# Minibinder design against a Christensenella MIF-related protein

The target was the phenylpyruvate tautomerase MIF-related protein from Christensenella.

Target sequence: MPYININTNKQLAPEKKQELQAKLGDLISILPGKTAEQTLIKISDGCDMYRRGFDGPLCMIEIYLYQMQAFQNKAELSGAIVALLEKDYGVPASNLYIKFEEMPIWVSNGALK

Starting minibinder sequence: SIELAILRYDLREFKKFRRKVQGIHAFAKRLVAAAEAEGAPQEEIQRLKDFRDNYKGDAAKYRAIIQDLQRRIREVLAQ

Co-folded model of the target and the binder:
């Protein structure tokens, strides 16, 4: 079960948030065995975020995964996310950070795994 | 080549992760054994068995992934 936590200082209209969560959910399928239906997405907009020397929208995306994914699959996913945020949300690639956390133990559907 | 370097990196990392999963499976087996020996509630024993069995399946999955990476490395080296 993937968890995607996205934080931005950009203000997003509700329909833009719905679009973003749908597109991020679809992109997760780049990772074998992961689906949009299994993915929890949290969007926090209007956040107080600071990066000295950087202007414009900032964004931090944390991707938590149950167990390991191959390097090239993570590279492909992150490239697609960078393109999405830059093209459709005006977040420059230099202002976007993506972090992967691969967890060997998880709880989903009320069960320890 | 870049492809070979990536495959070798993934092989090393998946072997390390498989070792972690195998350790969790061994630990889960010990938890089941201890719970049975202590006469824990059957509901608790069943949850521990499900936890154990999940990691048995995951260990087999990593064996298959590692074998595929090894095959792909051999194919690249044969070029």
């Amino acid at each position: 079960m993937p968890y995607i936590n996205i934080n931005t200082n950009k203000q997003l209209a509700p329909e833009k948030k719905q679009e973003l969560q749908a597109k991020l959910g679809d992109l997760i399928s780049i990772l074998p065995g992961k689906t949009a239906e299994q993915t929890l997405i949290k969007i926090s907009d209007g956040c107080d975020m600071y990066r000295r020397g950087f202007d414009g929208p900032l964004c931090m995306i944390e991707i938590y995964l149950y167990q390991m994914q191959a390097f090239q699959n993570k590279a492909e996913l992150s490239g697609a996310i960078v393109a999405l945020l830059e093209k459709d949300y005006g977040v420059p690639a230099s202002n976007l950070y993506i972090k992967f956390e691969e967890m060997p133990i998880w709880v989903s559907n009320g069960a320890l795994k | 080549s870049i492809e070979l370097a990536i495959l070798r990196y993934d092989l090393r990392e998946f072997k390390k992760f498989r070792r972690k999963v195998q350790g969790i499976h061994a630990f889960a087996k010990r938890l089941v054994a201890a719970a049975e020996a202590e006469g824990a509630p059957q509901e608790e024993i069943q949850r521990l068995k499900d936890f154990r069995d999940n990691y048995k399946g995951d260990a087999a999955k990593y064996r298959a992934i590692i074998q595929d990476l090894q095959r792909r490395i051999r194919e690249v080296l044969a070029q």

All structures and binding outcomes here were predicted by computer, and none was measured.

## Contacts around target residues 67 to 71

The first variant carried Tyr62→His, in the binder's second helix. Tyr62 had packed against the target's Gln67 and hydrogen-bonded both to it and to the backbone of Met68. Predicted binding improved over the starting design, making this variant the current lead. His62 kept only the packing on Gln67. In the binder's first helix, Phe17 picked up the target's Glu102, while Lys20 lost touch with Pro104. The smaller ring may have let the helices settle differently, though the contacts did not clearly explain the gain.

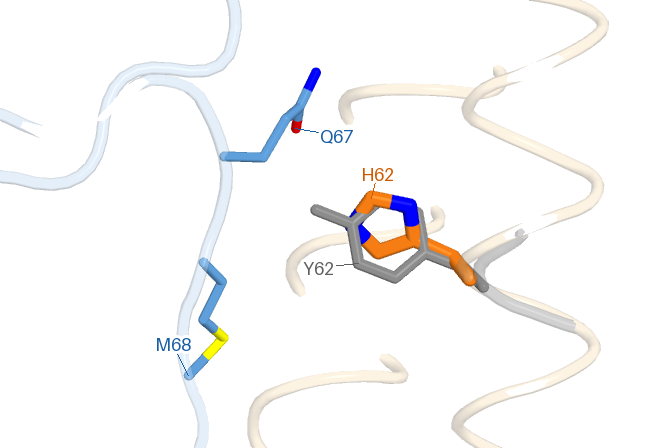
Tyr62→His beside the target's Gln67 and Met68, with the old side chain in gray, the new one in orange and target residues in blue. These views use one predicted model apiece and draw its polar contacts as dashes; the discussion ignores those that don't recur across predictions.

Asp10→Met/Phe14→Tyr changed two residues of the first helix. Asp10 had rested on the target's Ala70 and Phe71 and hydrogen-bonded to the Phe71 backbone, while Phe14 had covered Met68, Gln69 and Ala70. This variant was predicted to bind far more loosely than the current lead and was dropped. It could not be placed on the target with confidence. Methionine cannot reproduce a carboxylate's hydrogen bond, and tyrosine adds a hydroxyl that needs room and a partner, so either mutation could have been responsible.

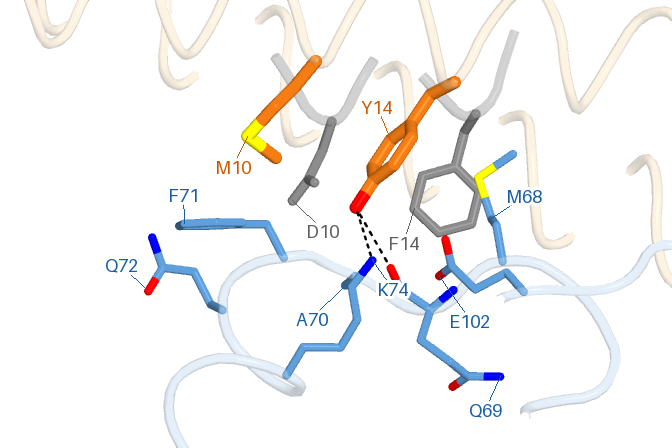
Asp10→Met/Phe14→Tyr with nearby target residues, including Met68, Gln69, Ala70 and Phe71.

## The second helix against Tyr66 and Lys113

In Arg18→His/Tyr55→Val, the first-helix residue Arg18 had made no lasting contact with the target. Tyr55, on the second helix, had hydrogen-bonded to the target's Tyr66 and the backbones of Pro104 and Lys113, and had also packed on Lys113. The variant's modelled grip was tighter than before, and it became the current lead with both mutations. Neither new residue touched the target consistently. However, the binder's Asn54 now packed on Lys113, and His62 traded its packing on Gln67 for a hydrogen bond. Removing a bulky ring may have helped these neighbors seat themselves, but the two mutations were not tested apart.

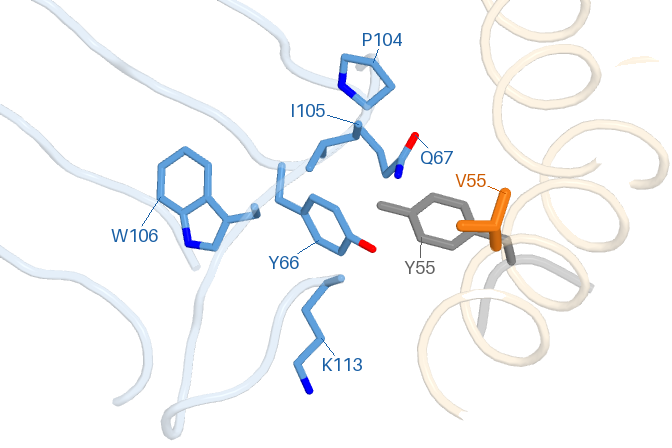
Tyr55→Val among target residues including Tyr66, Pro104 and Lys113.

Asn54→Asp altered a binder residue that had hydrogen-bonded to the target's Tyr66 and leaned on Lys113. Computed binding was greatly weakened relative to the current lead, which kept Asn54. Asp54 only grazed Leu112 and Lys113 and made no bond to Tyr66, although His62 regained its packing on Gln67. Aspartate is almost the same shape as asparagine, so the site probably needed a neutral amide, which can donate hydrogen bonds as well as accept them. The nearby target lysine did not make a negative charge useful here.

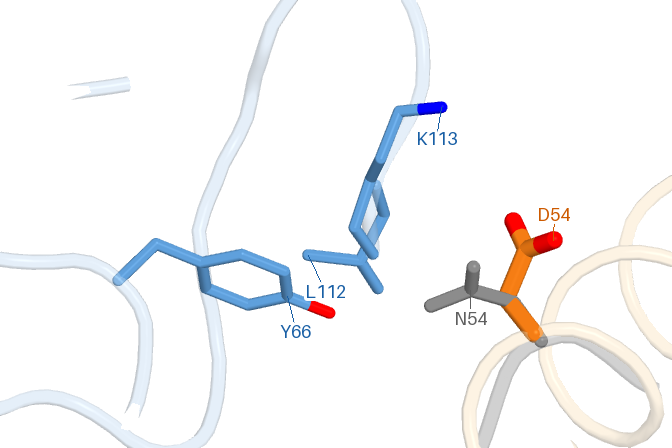
Asn54→Asp beside the target's Tyr66, Leu112 and Lys113.

## The binder's aromatic contacts at positions 14 and 51

Phe14→Tyr/Phe51→Asn replaced one phenylalanine on each helix. Phe14 had lain across the target's Met68, Gln69 and Ala70, and Phe51 against Leu112 and Lys113. Carrying both mutations, the binder was predicted to form a much weaker interaction than the current lead, and neither was kept. No reliable bound arrangement emerged. Asparagine offers little nonpolar surface to a leucine, which could explain the loss. Tyr14 was also a suspect, having now appeared in two variants with this result, though never alone.

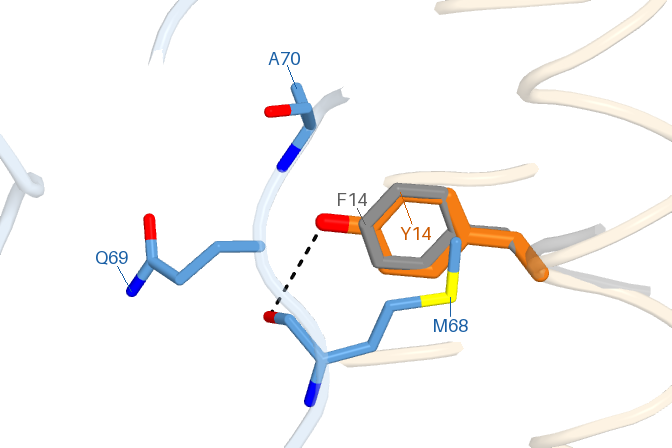
The Phe14→Tyr mutation of this pair, with the target's Met68, Gln69 and Ala70.

Phe14→Asp changed only the ring that spanned the target's Met68 to Ala70. Predicted binding deteriorated sharply versus the current lead, and the variant was discarded. Asp14 reached Met68 but neither Gln69 nor Ala70. A short, charged side chain probably covered too little of this loop and was costly to shield from water beside a methionine.

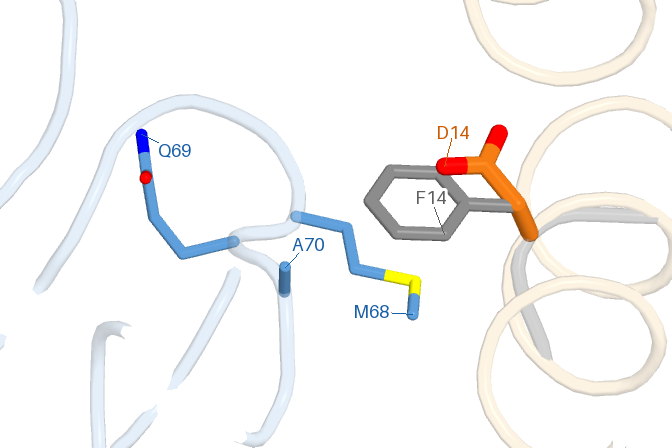
Phe14→Asp against the target's Met68, Gln69 and Ala70.

Phe51→Leu swapped the ring that packed on the target's Leu112 and Lys113 for an aliphatic side chain. This binder was expected to hold the target more loosely than the current lead, so Phe51 stayed. Leu51 still touched both residues, and the list of partners therefore did not explain the loss. A flat ring may simply have offered more surface to the target's leucine and the hydrocarbon stem of its lysine.

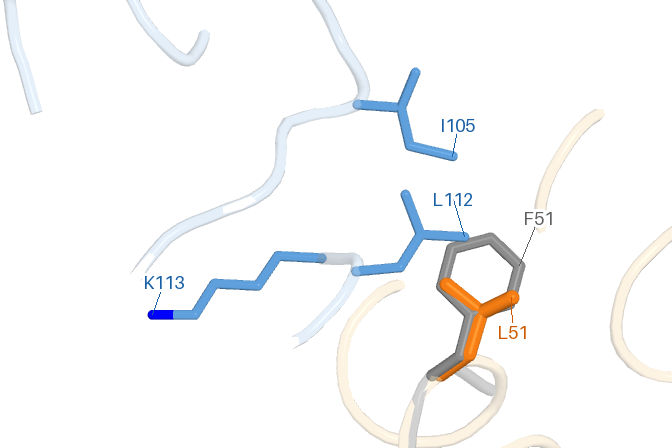
Phe51→Leu near the target's Ile105, Leu112 and Lys113.

Phe14→Ile put a branched hydrophobic residue where the ring had met the target's Met68, Gln69 and Ala70. The modelled grip was looser than that of the current lead, and the mutation was not retained. Like aspartate, isoleucine reached only Met68, but its penalty was smaller. This suggested that nonpolar character helped at position 14, and that the reach of the phenyl ring mattered as well.

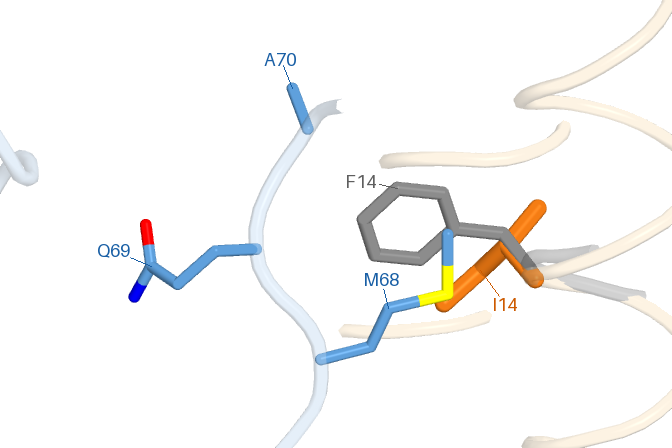
Phe14→Ile alongside the target's Met68, Gln69 and Ala70.

Phe51→Tyr/Asp58→Asn made two conservative changes in the second helix. Phe51 had packed on the target's Leu112 and Lys113, while Asp58 had hydrogen-bonded to Tyr66 and Gln67 and packed on Gln67. Predicted binding was essentially unchanged, and the current lead stayed in place. Tyr51 kept both packing partners, and Asn58 lost only the hydrogen bond to Gln67. Unless the two effects canceled, position 51 had room for a hydroxyl and position 58 did not need its charge.

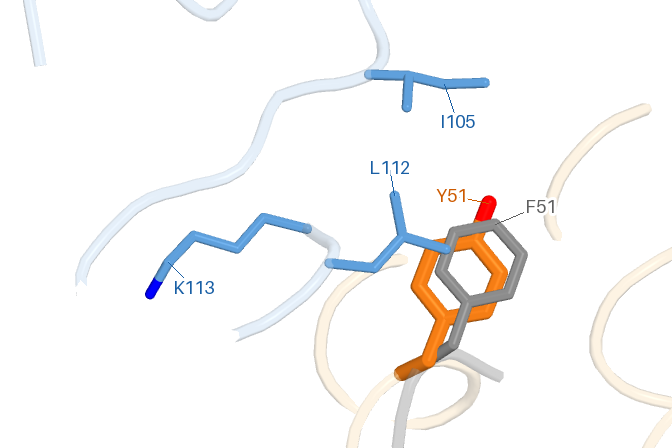
The Phe51→Tyr mutation of this pair, with the target's Ile105, Leu112 and Lys113.

## The Pro104 loop and Tyr66

In Ile24→Asn/Asn54→Gly, the first helix's Ile24 had packed on the target's Pro104 and Ile105, and Asn54 had bonded to Tyr66 and touched Lys113. With these mutations, the computed interaction was far weaker than that of the current lead, and both were set aside. Asn24 kept only Ile105, Gly54 made no regular contact, and His62 added packing on Gln67. Losing the Tyr66 bond again coincided with a large drop, as it had with Asp54. However, glycine can also loosen a helix and asparagine suits a nonpolar loop poorly, so the cause could not be narrowed down.

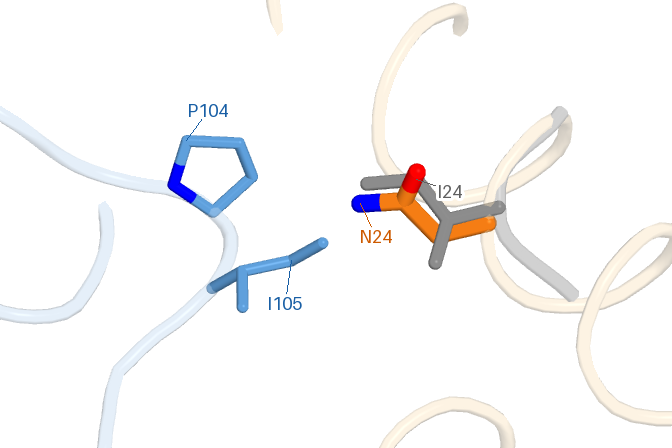
The Ile24→Asn mutation of this pair, with the target's Pro104 and Ile105.

Asp58→Leu replaced the binder's hydrogen-bonding partner for the target's Tyr66 and Gln67 with a hydrophobic residue. Predicted binding fell far below that of the current lead, so Asp58 remained. Leu58 packed on Tyr66, Gln67 and Pro104 but formed no hydrogen bonds, and His62 went from bonding with Gln67 to merely packing on it. The larger nonpolar side chain may have crowded the site and covered polar target groups without giving them partners.

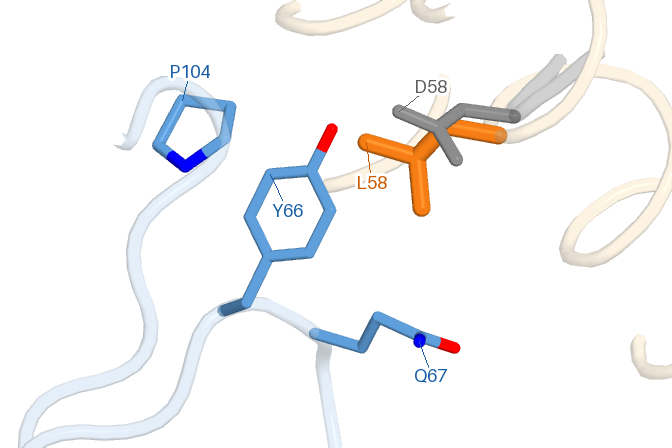
Asp58→Leu among the target's Tyr66, Gln67 and Pro104.

## The first helix's acidic residues

Asp10→Ser/Glu13→Leu removed two negative charges from the binder. Asp10 had touched the target's Ala70 and bonded to the Phe71 backbone, and Glu13 had packed on Met68. The variant was predicted to bind much more loosely than the current lead and was not carried forward. Its position on the target was too uncertain to read contacts from. Serine may have been too short to keep the backbone bond, which would fit the earlier result with Met10, but Leu13 could equally have contributed.

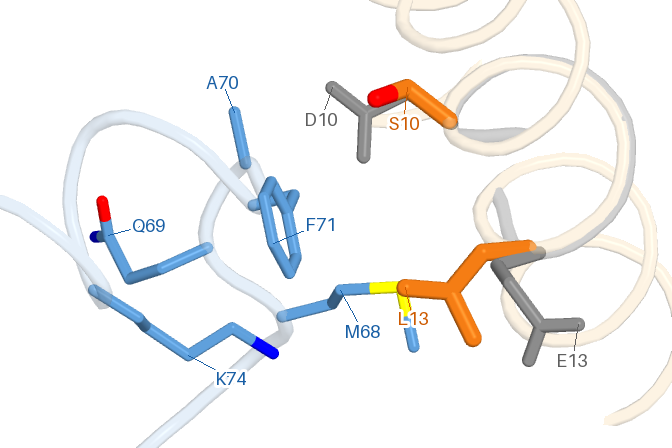
Asp10→Ser/Glu13→Leu laid onto the earlier design's pose, near target residues including Met68, Ala70 and Phe71.

Glu13→Asp/Phe51→Tyr shortened the side chain resting on the target's Met68 and added a hydroxyl to the ring facing Leu112 and Lys113. The expected grip was far looser than before, leaving the current lead unchanged. Again, no trustworthy complex was obtained. Because Tyr51 had been tolerated alongside Asn58, suspicion fell mainly on Asp13. Aspartate has one less methylene to lay against Met68 and is less favorable in a helix, although it was not tested alone.

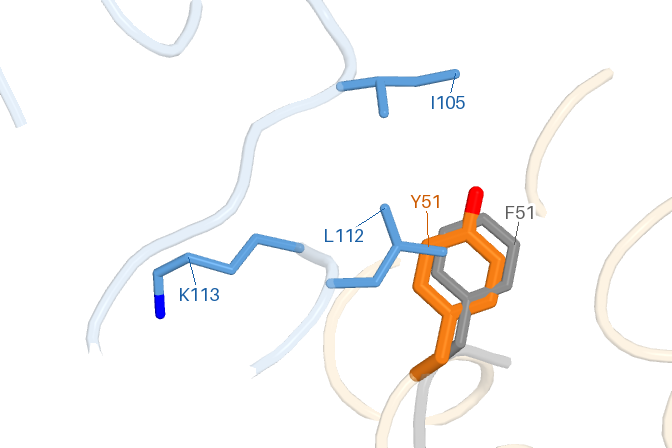
The Phe51→Tyr mutation of this pair, with the target's Ile105, Leu112 and Lys113.

## Contacts around Tyr66, Gln67 and Pro104

Val55→Lys lengthened a second-helix residue that had made no consistent contact with the target. Computed binding improved, and this variant became the current lead. Lys55 hydrogen-bonded to the target's Tyr66 and the Pro104 backbone and packed on Lys113, which Asn54 no longer touched. It thus recovered most of the contacts of the original Tyr55. A slender, flexible chain probably reached these partners more comfortably than a rigid ring, with its amino group well suited to a backbone carbonyl.

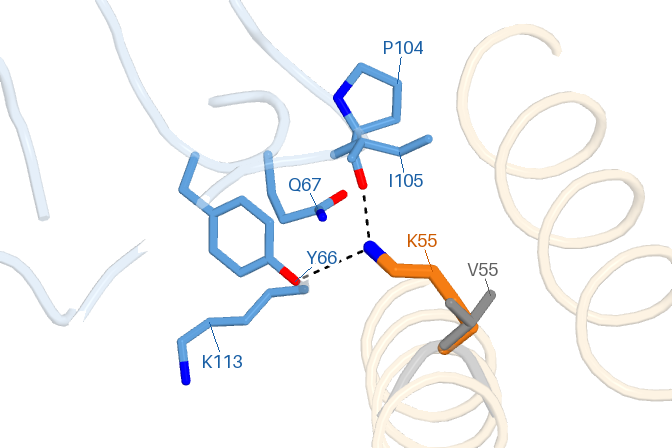
Val55→Lys with surrounding target residues, including Tyr66, Pro104 and Lys113.

Asp58→Ala trimmed away the binder carboxylate that bonded to the target's Tyr66 and Gln67. The predicted interaction roughly matched that of the current lead, which kept Asp58. Ala58 only brushed Gln67, and His62 shifted from bonding with that residue to packing on it. Meanwhile, Lys55 gained a bond to the Lys113 backbone and Asn54 packed on Lys113 again, perhaps compensating. The hydrogen bonds of Asp58 seemed dispensable, at least with Lys55 present, which pointed to bulk as leucine's likelier problem.

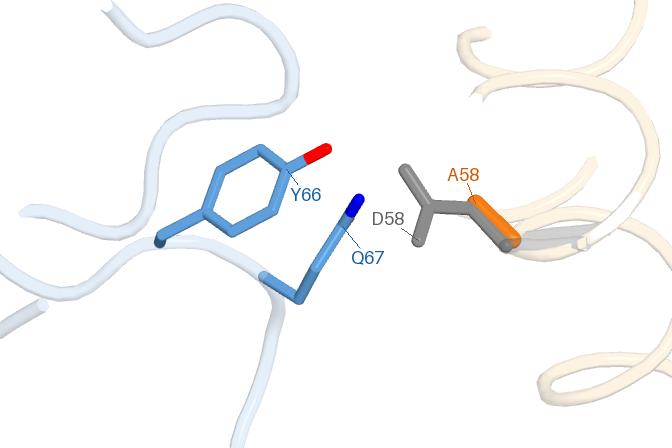
Asp58→Ala beside the target's Tyr66 and Gln67.

Lys20→Tyr changed a first-helix residue that, in the current lead, packed on the target's Pro104. Predicted binding deteriorated, and Lys20 was retained. Tyr20 also packed on Pro104 and gained no other partner, so the contacts did not account for the decline. Aromatic rings often pair well with proline, but lysine's flexibility or charge may have been more useful here.

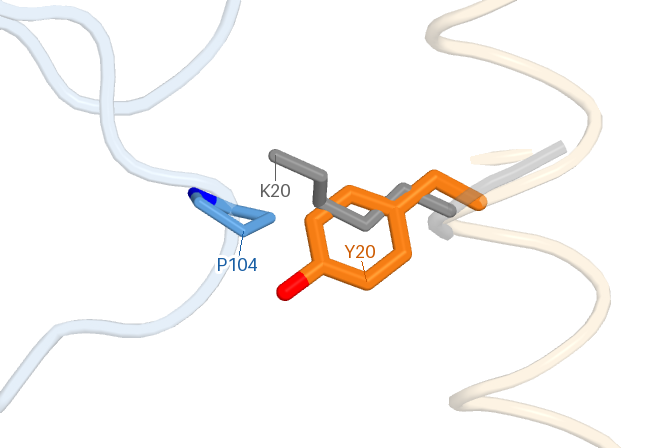
Lys20→Tyr against the target's Pro104.

## The resulting complex

The best design overall was the Val55→Lys variant, which differed from the start by Arg18→His/Tyr55→Lys/Tyr62→His. It was predicted to bind far better than the starting design, with a confidently modelled interface.

Final sequence: SIELAILRYDLREFKKFHRKVQGIHAFAKRLVAAAEAEGAPQEEIQRLKDFRDNKKGDAAKHRAIIQDLQRRIREVLAQ

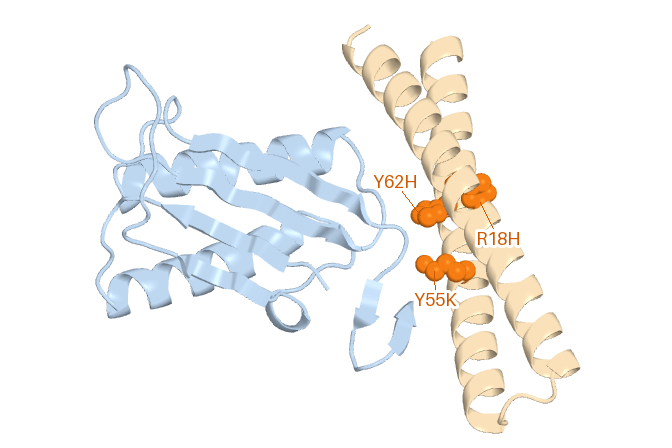
The whole final complex, with the target in pale blue, the binder in pale orange and the side chains that differ from the start as orange spheres.

## What the target wants from a binder

On the first helix, the predictions favored phenylalanine at position 14, spanning the target's Met68 to Ala70, over both isoleucine and aspartate. They also supported keeping Asp10 at the Phe71 backbone, Glu13 on Met68 and Ile24 on Pro104 and Ile105, although these were changed only in pairs. Lysine was preferred to tyrosine at position 20. The binder's Ile6 and Tyr9 packed on Phe71, and Phe17 lay across Gln67, Met68, Glu102 and Pro104, but none of the three was varied. His18 made no steady contact and was never assessed alone.

On the second helix, the predictions favored an aromatic ring at position 51 against the target's Leu112 and Lys113, and a neutral amide at 54 bonding to Tyr66. Position 55 did best with a long, flexible hydrogen-bond donor reaching Tyr66 and the Pro104 backbone. Position 58 accepted small or compact polar side chains, and histidine was preferred to tyrosine at 62, beside Gln67.

The modelled results argued most clearly against a negative charge at binder position 14 or 54 and against bulky hydrophobic residues such as leucine at 58, with a milder penalty for swapping either phenylalanine, 14 or 51, for an aliphatic side chain.